Scientist: We have a nanobody, numbered sequentially along its chain, and its target, a STAS domain-containing protein from Streptacidiphilus.

Target: MNHDQDRDRLSAPHSPGAGQPGTCTCETPPGGVLLYRLRGDHLGSIDFDKPLDGFRAVLVDFTDAGFFGSTALDALLGLRLDAQENGLPVHISAPPPLAARVLQLTGADTLFPRHASLDEALSALT

Starting binder: EVQLVESGGGLVQAGGSLRLSCVASGIEQDSPIKAWYRQPPGNERDWVATIFRRFGIYADSVKGRFTVSRDNAKNTLYLQMNSLEPEDTATYYCWDGGKMIWGQGTLVTVSS

Structure prediction before any mutation:
Amino acid sequence: MNHDQDRDRLSAPHSPGAGQPGTCTCETPPGGVLLYRLRGDHLGSIDFDKPLDGFRAVLVDFTDAGFFGSTALDALLGLRLDAQENGLPVHISAPPPLAARVLQLTGADTLFPRHASLDEALSALT
Amino acid sequence: EVQLVESGGGLVQAGGSLRLSCVASGIEQDSPIKAWYRQPPGNERDWVATIFRRFGIYADSVKGRFTVSRDNAKNTLYLQMNSLEPEDTATYYCWDGGKMIWGQGTLVTVSS
Repeated sequence: MNHDQDRDRLSAPHSPGAGQPGTCTCETPPGGVLLYRLRGDHLGSIDFDKPLDGFRAVLVDFTDAGFFGSTALDALLGLRLDAQENGLPVHISAPPPLAARVLQLTGADTLFPRHASLDEALSALT
Repeated sequence: EVQLVESGGGLVQAGGSLRLSCVASGIEQDSPIKAWYRQPPGNERDWVATIFRRFGIYADSVKGRFTVSRDNAKNTLYLQMNSLEPEDTATYYCWDGGKMIWGQGTLVTVSS
């Protein structure tokens, strides 16, 4: 039995983005990587709407993210389905402890190569 | 109070099939993400399958044999288990991602 999921999270957040409105911006660094940068708390869905044509990998970076809820995870899993249809891997970087926990509890962590930082992810992908 | 109640467990021969059900009772739905776990005797609880939308994600050990599905009108999560093997013997638990709660479990025993 995993009771950690029911713990109260009234404490100040560990993540630099916690308590901020959630945003998702898209960047195209060199090397054919489609980079989504998550910032702030993602309590709802995330729009991963960039066409995948012409890229060879997708990277979702959590460096500045805060809370990452199950509705946001559903959007991330949807992105993976779309990328899989196009033959593209989806990597994640720097998930904060709460986001990493949600990924583990749902088994979603088995679907995304994970990197400790954005720089490490970009080095691995380029 | 929201409760998850698993049923459908039992004794089955290797190669057989079972269908587990998990009924959510209480208020309403419910996150878009629900999952099945299992705890083999004397072991830790292991992830089995997750459903999001109508798509399933599966642990490698059960891919191709197990299918997760849901009936939102009945607030019920299903696990269809085919080609059962003795290593599938475990107590199976459903999990709800929105409330982050567990059911009480249903025992599946697969005999050789």

How does it sit?

Colleague: All the structures and binding outcomes here are computed estimates, and none has been measured. The nanobody covers a mostly helical patch. Its CDR1 lies over the target's Ser70, Leu73 and Asp74, and CDR2 reaches target Asp74, Leu77, Leu81 and Leu111. The binder's Tyr37, Trp47 and Thr50 hydrogen-bond to the backbone of target Leu105 and Thr106, while its Trp95 rests against both.

Scientist: Binder Ile33 touches target Ser70, Leu73 and Thr106, and Thr50 bonds to that threonine's backbone. Will Ile33Thr+Thr50Leu let the binder engage more strongly?

Colleague: No, far less strongly in the prediction, with no reliable pose. One replacement makes a greasy contact polar and the other removes a hydroxyl, so either could be responsible.

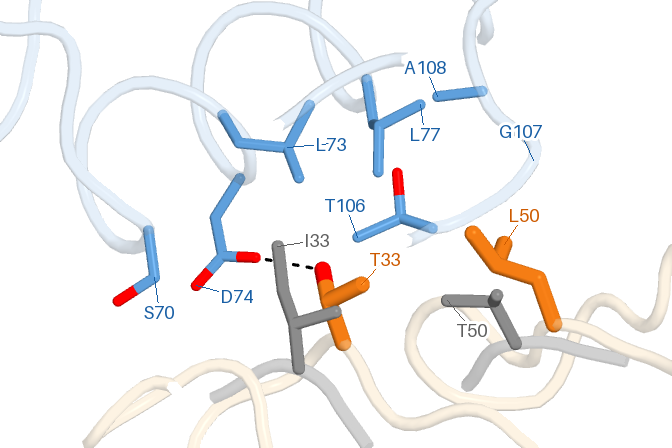
Ile33Thr+Thr50Leu near target Leu73 and Thr106, with old side chains gray, new ones orange and target residues blue. Here and below, any dashes link polar atoms that lie close in one sampled model; the description keeps to bonds found in a majority of the models.

Scientist: In CDR2, Phe52 lies against target Asp74, Leu77 and Leu81. Would Ile33Asn+Phe52Val hurt the binder's grip?

Colleague: Yes, predicted binding weakens greatly, and no convincing complex emerges. Both replacements probably take hydrophobic surface away from the target's leucines.

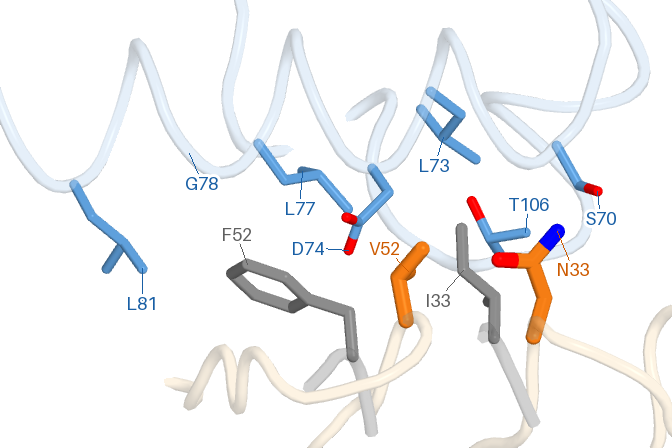
Ile33Asn+Phe52Val beside target Leu73, Leu77 and Leu81.

Scientist: Phe55, also in CDR2, touches target Leu81. How is the thermodynamic favourability of binding affected by Ile33Val+Phe55His?

Colleague: It is predicted to go up, making this the best design so far. Val33 keeps target Ser70 and Leu73 and trades Thr106 for Asp74, while His55 still meets Leu81. The smaller valine may seat more easily, but I can't divide the credit.

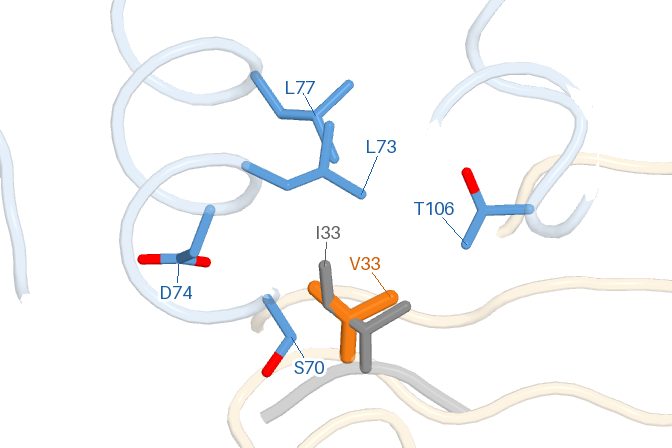
Ile33Val with target Ser70, Leu73, Asp74 and Thr106.

Scientist: In that design, CDR3's Gly97 hydrogen-bonds through its backbone to target Ser70. Say whether Gly97Leu raises binding.

Colleague: It does, by prediction, and is carried forward. Leu97 nestles against target Ser70 and Val102, likely filling space that glycine leaves empty. Binder Ile57 also gains target Leu77, though Val33 stops packing against Ser70.

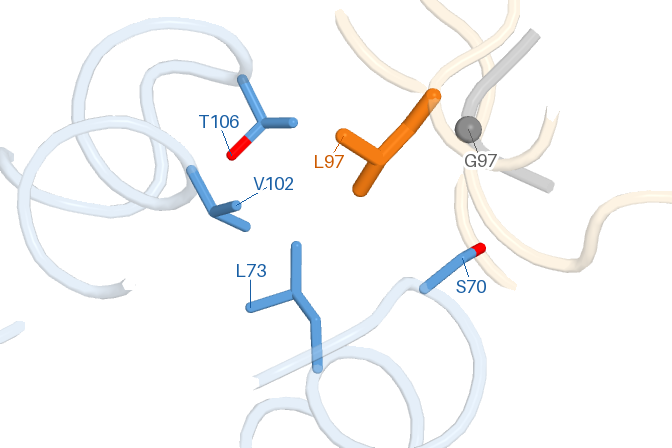
Gly97Leu among target Ser70, Leu73, Val102 and Thr106.

Scientist: Val33 now has a backbone bond to target Ser70 and touches Leu73, Asp74 and Thr106. Phe52 covers target Leu77 and Leu81. Is Val33Phe+Phe52Tyr likely to make the binder stickier?

Colleague: No, it is predicted to be much less sticky. Phe33 reaches target Leu77, but Tyr52 loses Leu81, and the binder's Ser31, Pro32 and Arg53 each give up a contact. The added bulk may crowd the helix.

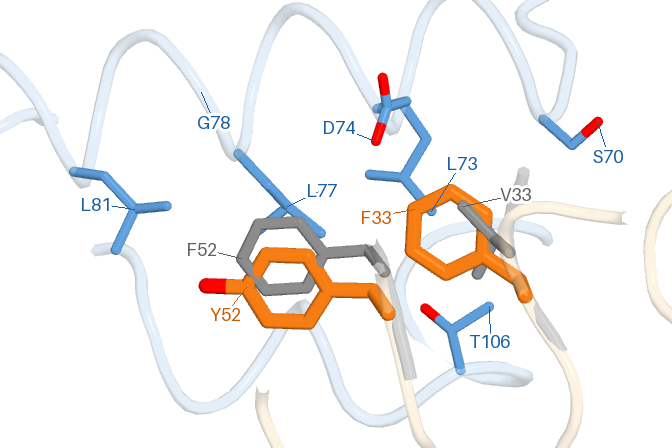
Val33Phe+Phe52Tyr facing target Leu73, Asp74, Leu77 and Leu81.

Scientist: Will Phe52Val alone, replacing the ring on those two leucines, let the binder engage more strongly?

Colleague: No, computed binding is far weaker. Val52 touches target Leu73, Asp74 and Leu77 but misses Leu81, and binder Ser31 and Pro32 lose contacts. Valine seems too short to span the patch.

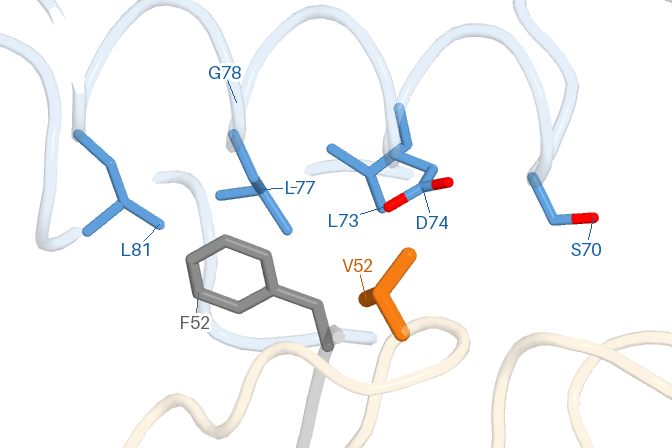
Phe52Val with target Leu73, Asp74, Leu77 and Leu81.

Scientist: Arg53 in CDR2 packs against target Asp74, forms a salt bridge with it and hydrogen-bonds to its backbone. Would Arg53Ile hurt the grip?

Colleague: Yes, severely, according to the prediction. Ile53 touches target Thr71 and Asp74 and bonds to the latter through its own backbone, but the salt bridge is gone and binder Ser31 and Pro32 lose contacts. Packing apparently cannot replace the charge pairing.

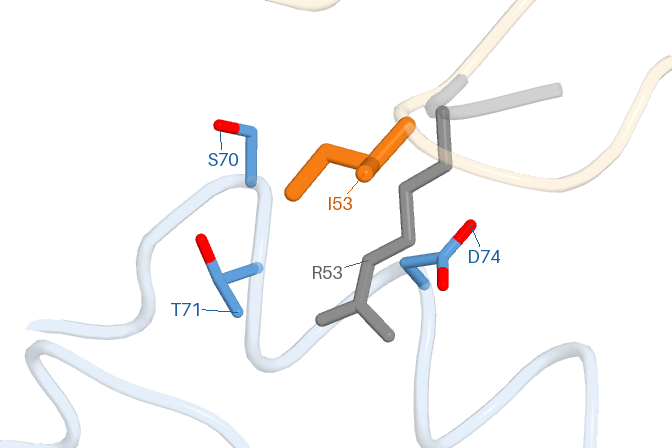
Arg53Ile near target Thr71 and Asp74, with the old binder laid onto the new pose.

Scientist: Returning to the ring over target Leu77 and Leu81, what does Phe52Trp do to the favourability of binding?

Colleague: Predicted favourability goes down. Trp52 keeps both leucines, adds target Gly78 and hydrogen-bonds to Asp74, while binder Val33 loses Asp74. The larger ring may displace its neighbour, so extra contacts need not mean a better fit.

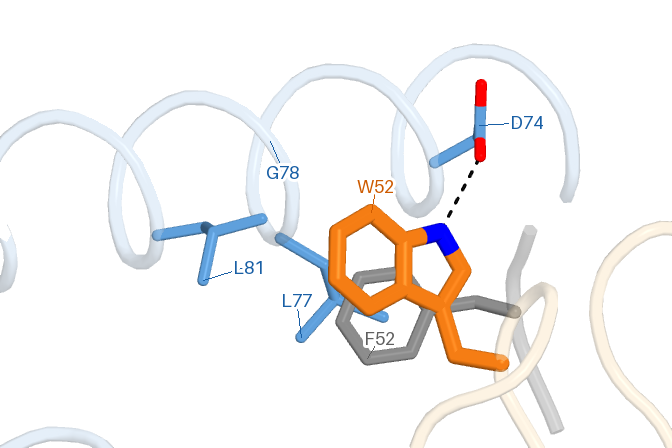
Phe52Trp against target Asp74, Leu77, Gly78 and Leu81.

Scientist: Gly98 in CDR3 only grazes target Ser70. Say whether Gly98Lys raises binding.

Colleague: It doesn't; predicted binding is about flat, and the glycine stays. Lys98 also just brushes target Ser70, and binder Ser31 loses its bond there. The lysine probably points into solvent.

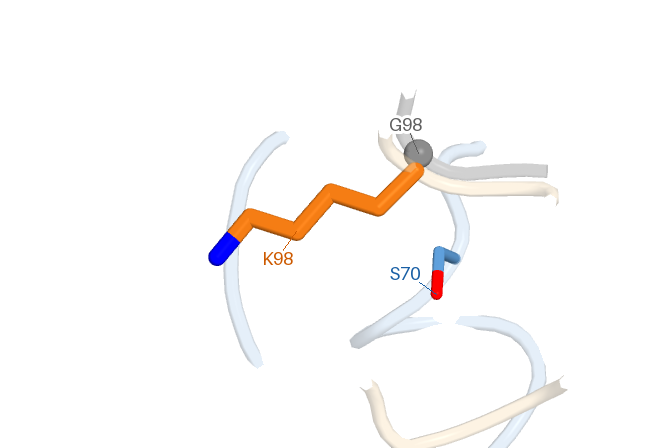
Gly98Lys beside target Ser70.

Scientist: Its neighbour Leu97 sits on target Ser70 and Val102. Is Leu97Lys likely to make the binder stickier?

Colleague: No, it is expected to be far less sticky, with no dependable placement. Here lysine would presumably press a charge against hydrophobic surface.

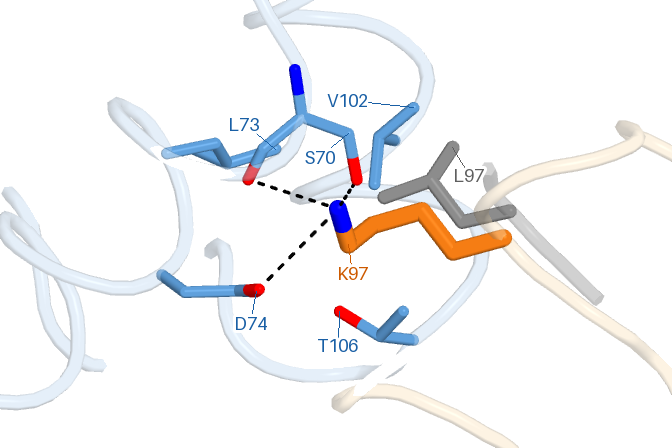
Leu97Lys near target Ser70, Leu73 and Val102.

Scientist: Val33 contacts target Ser70, Leu73, Asp74 and Thr106. Will Val33Thr let the binder engage more strongly?

Colleague: No, much less strongly in the model. Thr33 hydrogen-bonds to target Asp74 but loses valine's packing, and binder Ser31 and Pro32 shed contacts too. Since the two side chains have nearly the same shape, this points to a need for nonpolar character.

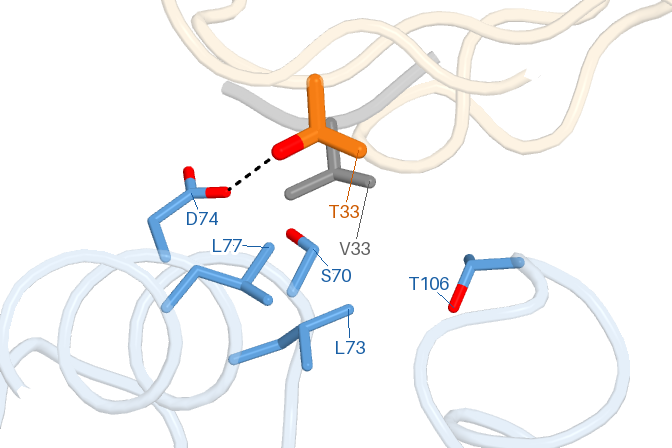
Val33Thr with target Ser70, Leu73, Asp74 and Thr106.

Scientist: Would Phe52Leu+Arg53Lys, replacing the ring on the target's leucines and the partner of its Asp74, hurt the grip?

Colleague: Yes, predicted binding weakens. The pose shifts, with Leu52 leaving target Leu81 and spreading over Ser70, Leu73, Asp74 and Leu77. Binder Lys53, Arg54 and His55 bond through their backbones to target Asp74, but Lys53 makes no salt bridge. Keeping the same chemical classes seems insufficient to keep the geometry.

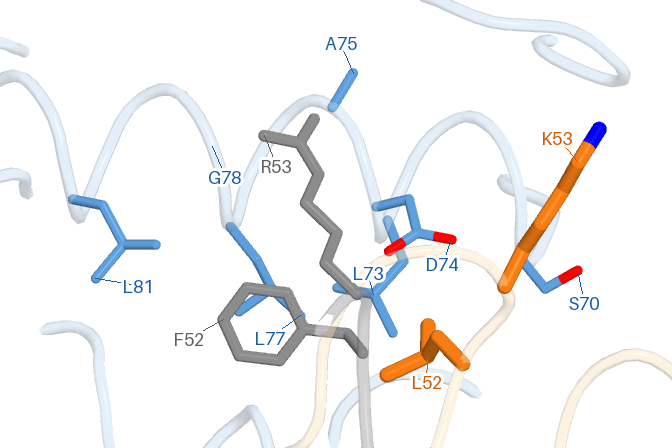
Phe52Leu+Arg53Lys along target Leu73, Asp74, Leu77 and Leu81.

Scientist: Binder Ser31 hydrogen-bonds to target Ser70, and Thr50 to the backbone of target Thr106. How does Ser31Gly+Thr50Ile affect the favourability of binding?

Colleague: It falls steeply in the prediction, leaving no trustworthy pose. Two hydroxyls disappear together, so this variant can't show which matters more.

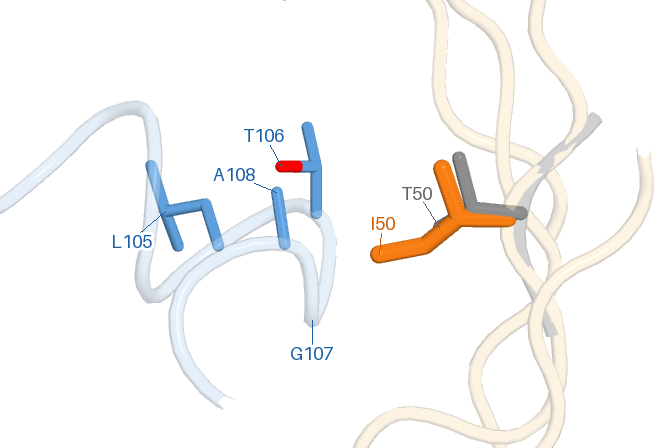
Thr50Ile near target Thr106 and Gly107, with the variant laid onto the earlier design's pose.

Scientist: Take that threonine against target Thr106 alone, then. Say whether Thr50Val raises binding.

Colleague: It doesn't; it lowers predicted binding drastically, and the pose is uncertain. Valine swaps the hydroxyl for a methyl, so the hydrogen bond is probably crucial. That also fits the variants carrying leucine or isoleucine here.

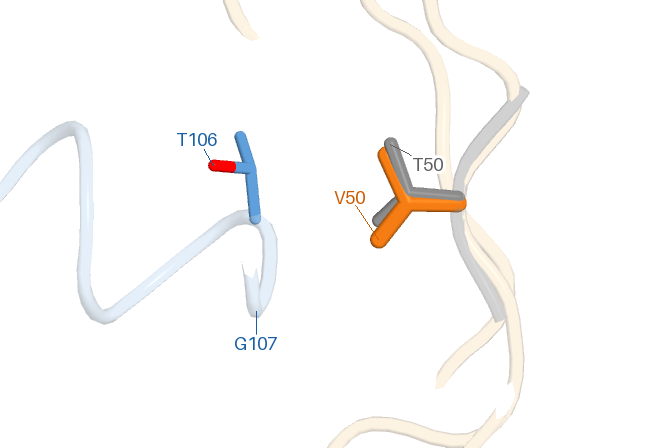
Thr50Val by target Thr106 and Gly107, with the variant laid onto the earlier design's pose.

Scientist: Pro32 in CDR1 rests on target Ser70, Thr71 and Asp74, and Arg53 pairs with that aspartate. Is Pro32Lys+Arg53Gly likely to make the binder stickier?

Colleague: No, the prediction is far less sticky. Lys32 touches only target Asp74, and Gly53 hardly reaches it. The relocated positive charge forms no salt bridge, and losing proline may also loosen the loop.

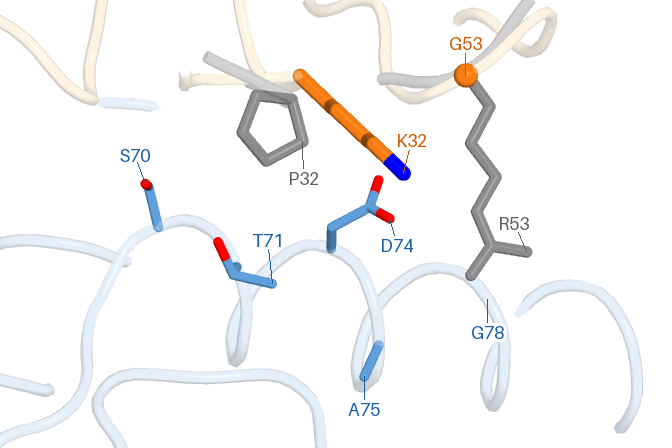
Pro32Lys+Arg53Gly near target Ser70, Thr71 and Asp74.

Scientist: Will Phe52Arg, at the position covering target Leu77 and Leu81, let the binder engage more strongly?

Colleague: No, modelled binding is far weaker, without a credible pose. Although target Asp74 is nearby, a charged side chain likely makes a poor cover for two leucines.

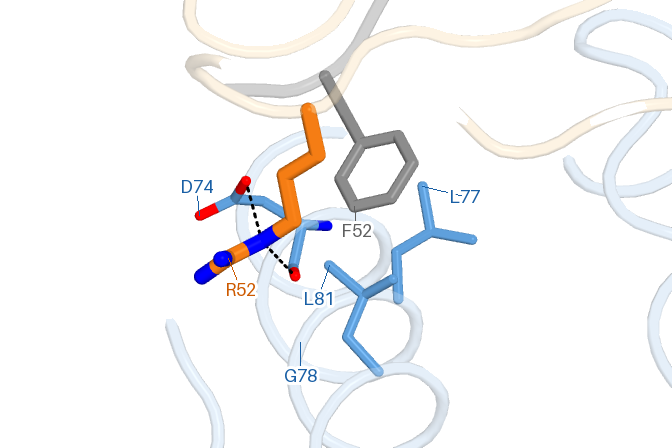
Phe52Arg facing target Asp74, Leu77 and Leu81.

Scientist: Ile57 in CDR2 lies against target Leu77 and Leu111. Would Ile57Thr hurt the grip?

Colleague: Yes, it is predicted to weaken binding greatly, and no clear pose results. Threonine is shorter and more polar, so it probably cannot bridge those leucines.

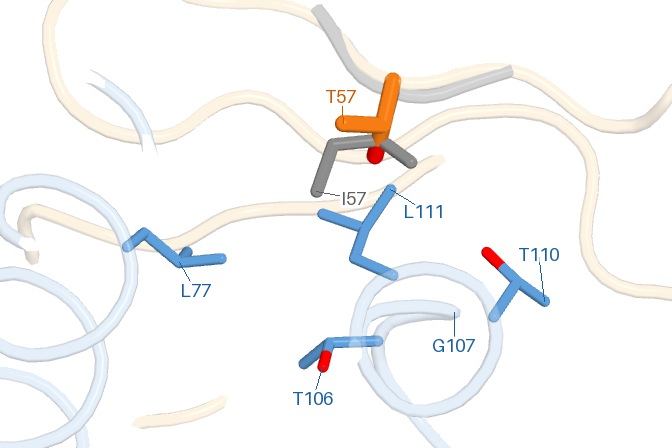
Ile57Thr near target Leu77 and Leu111, with the variant laid onto the earlier design's pose.

Scientist: Met100 in CDR3 has no lasting contact with the target. How is the favourability of binding affected by Met100Asp?

Colleague: It goes up in the prediction, giving a new best design so far. Asp100 makes no stable contact either, and binder Tyr37 stops packing against target Leu105. The contacts don't explain the gain.

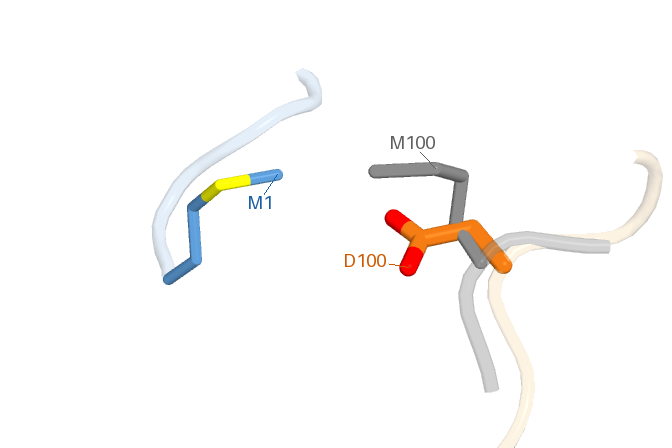
Met100Asp, drawn with target Met1.

Scientist: Pro32 still lies on target Ser70, Thr71 and Asp74, and Asp100 has no steady partner. Say whether Pro32Gly+Asp100Ile raises binding.

Colleague: It doesn't; predicted binding drops. Gly32 only skims target Ser70 and Asp74, Ile100 finds no steady partner, and binder Ile57 loses target Leu77. Lost proline packing is a plausible cause, but so is giving up the aspartate.

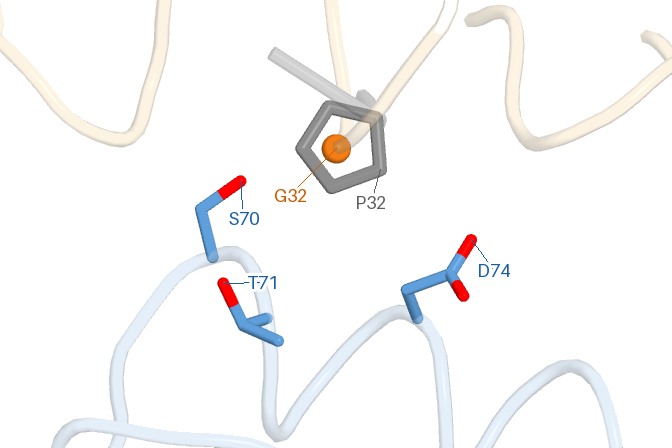
Pro32Gly beside target Ser70, Thr71 and Asp74.

Scientist: Which design comes out best overall?

Colleague: The one carrying Ile33Val+Phe55His+Gly97Leu+Met100Asp. It is predicted to bind far better than the start, with a confidently modelled interface.

Final binder: EVQLVESGGGLVQAGGSLRLSCVASGIEQDSPVKAWYRQPPGNERDWVATIFRRHGIYADSVKGRFTVSRDNAKNTLYLQMNSLEPEDTATYYCWDLGKDIWGQGTLVTVSS

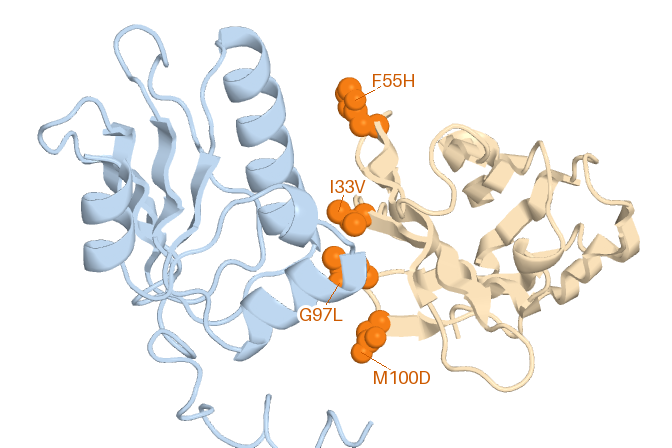
The whole final complex, with the target pale blue, the binder pale orange and side chains that differ from the start as orange spheres.

Scientist: So what does this target want from a binder?

Colleague: The predictions favor well-fitted hydrophobic side chains over its leucines and valine. That means binder Val33 against target Leu73, Phe52 across Leu77 and Leu81, Ile57 between Leu77 and Leu111, and Leu97 on Val102.

They also favor two polar anchors: binder Thr50 bonding to the backbone of target Thr106, and Arg53 pairing with target Asp74. Around these, the best design keeps Pro32 on the helix and Tyr37, Trp47 and Trp95 at the target's Leu105 to Gly107, though none of those four is tested alone. Histidine is accommodated at binder position 55, lysine is tolerated at 98, and aspartate is preferred to methionine at 100 for unclear reasons.

The predictions argue against polar or charged side chains at binder positions 33, 52, 57 and 97, against shrinking or enlarging Phe52, and against giving up the hydroxyl of Thr50 or the salt bridge of Arg53.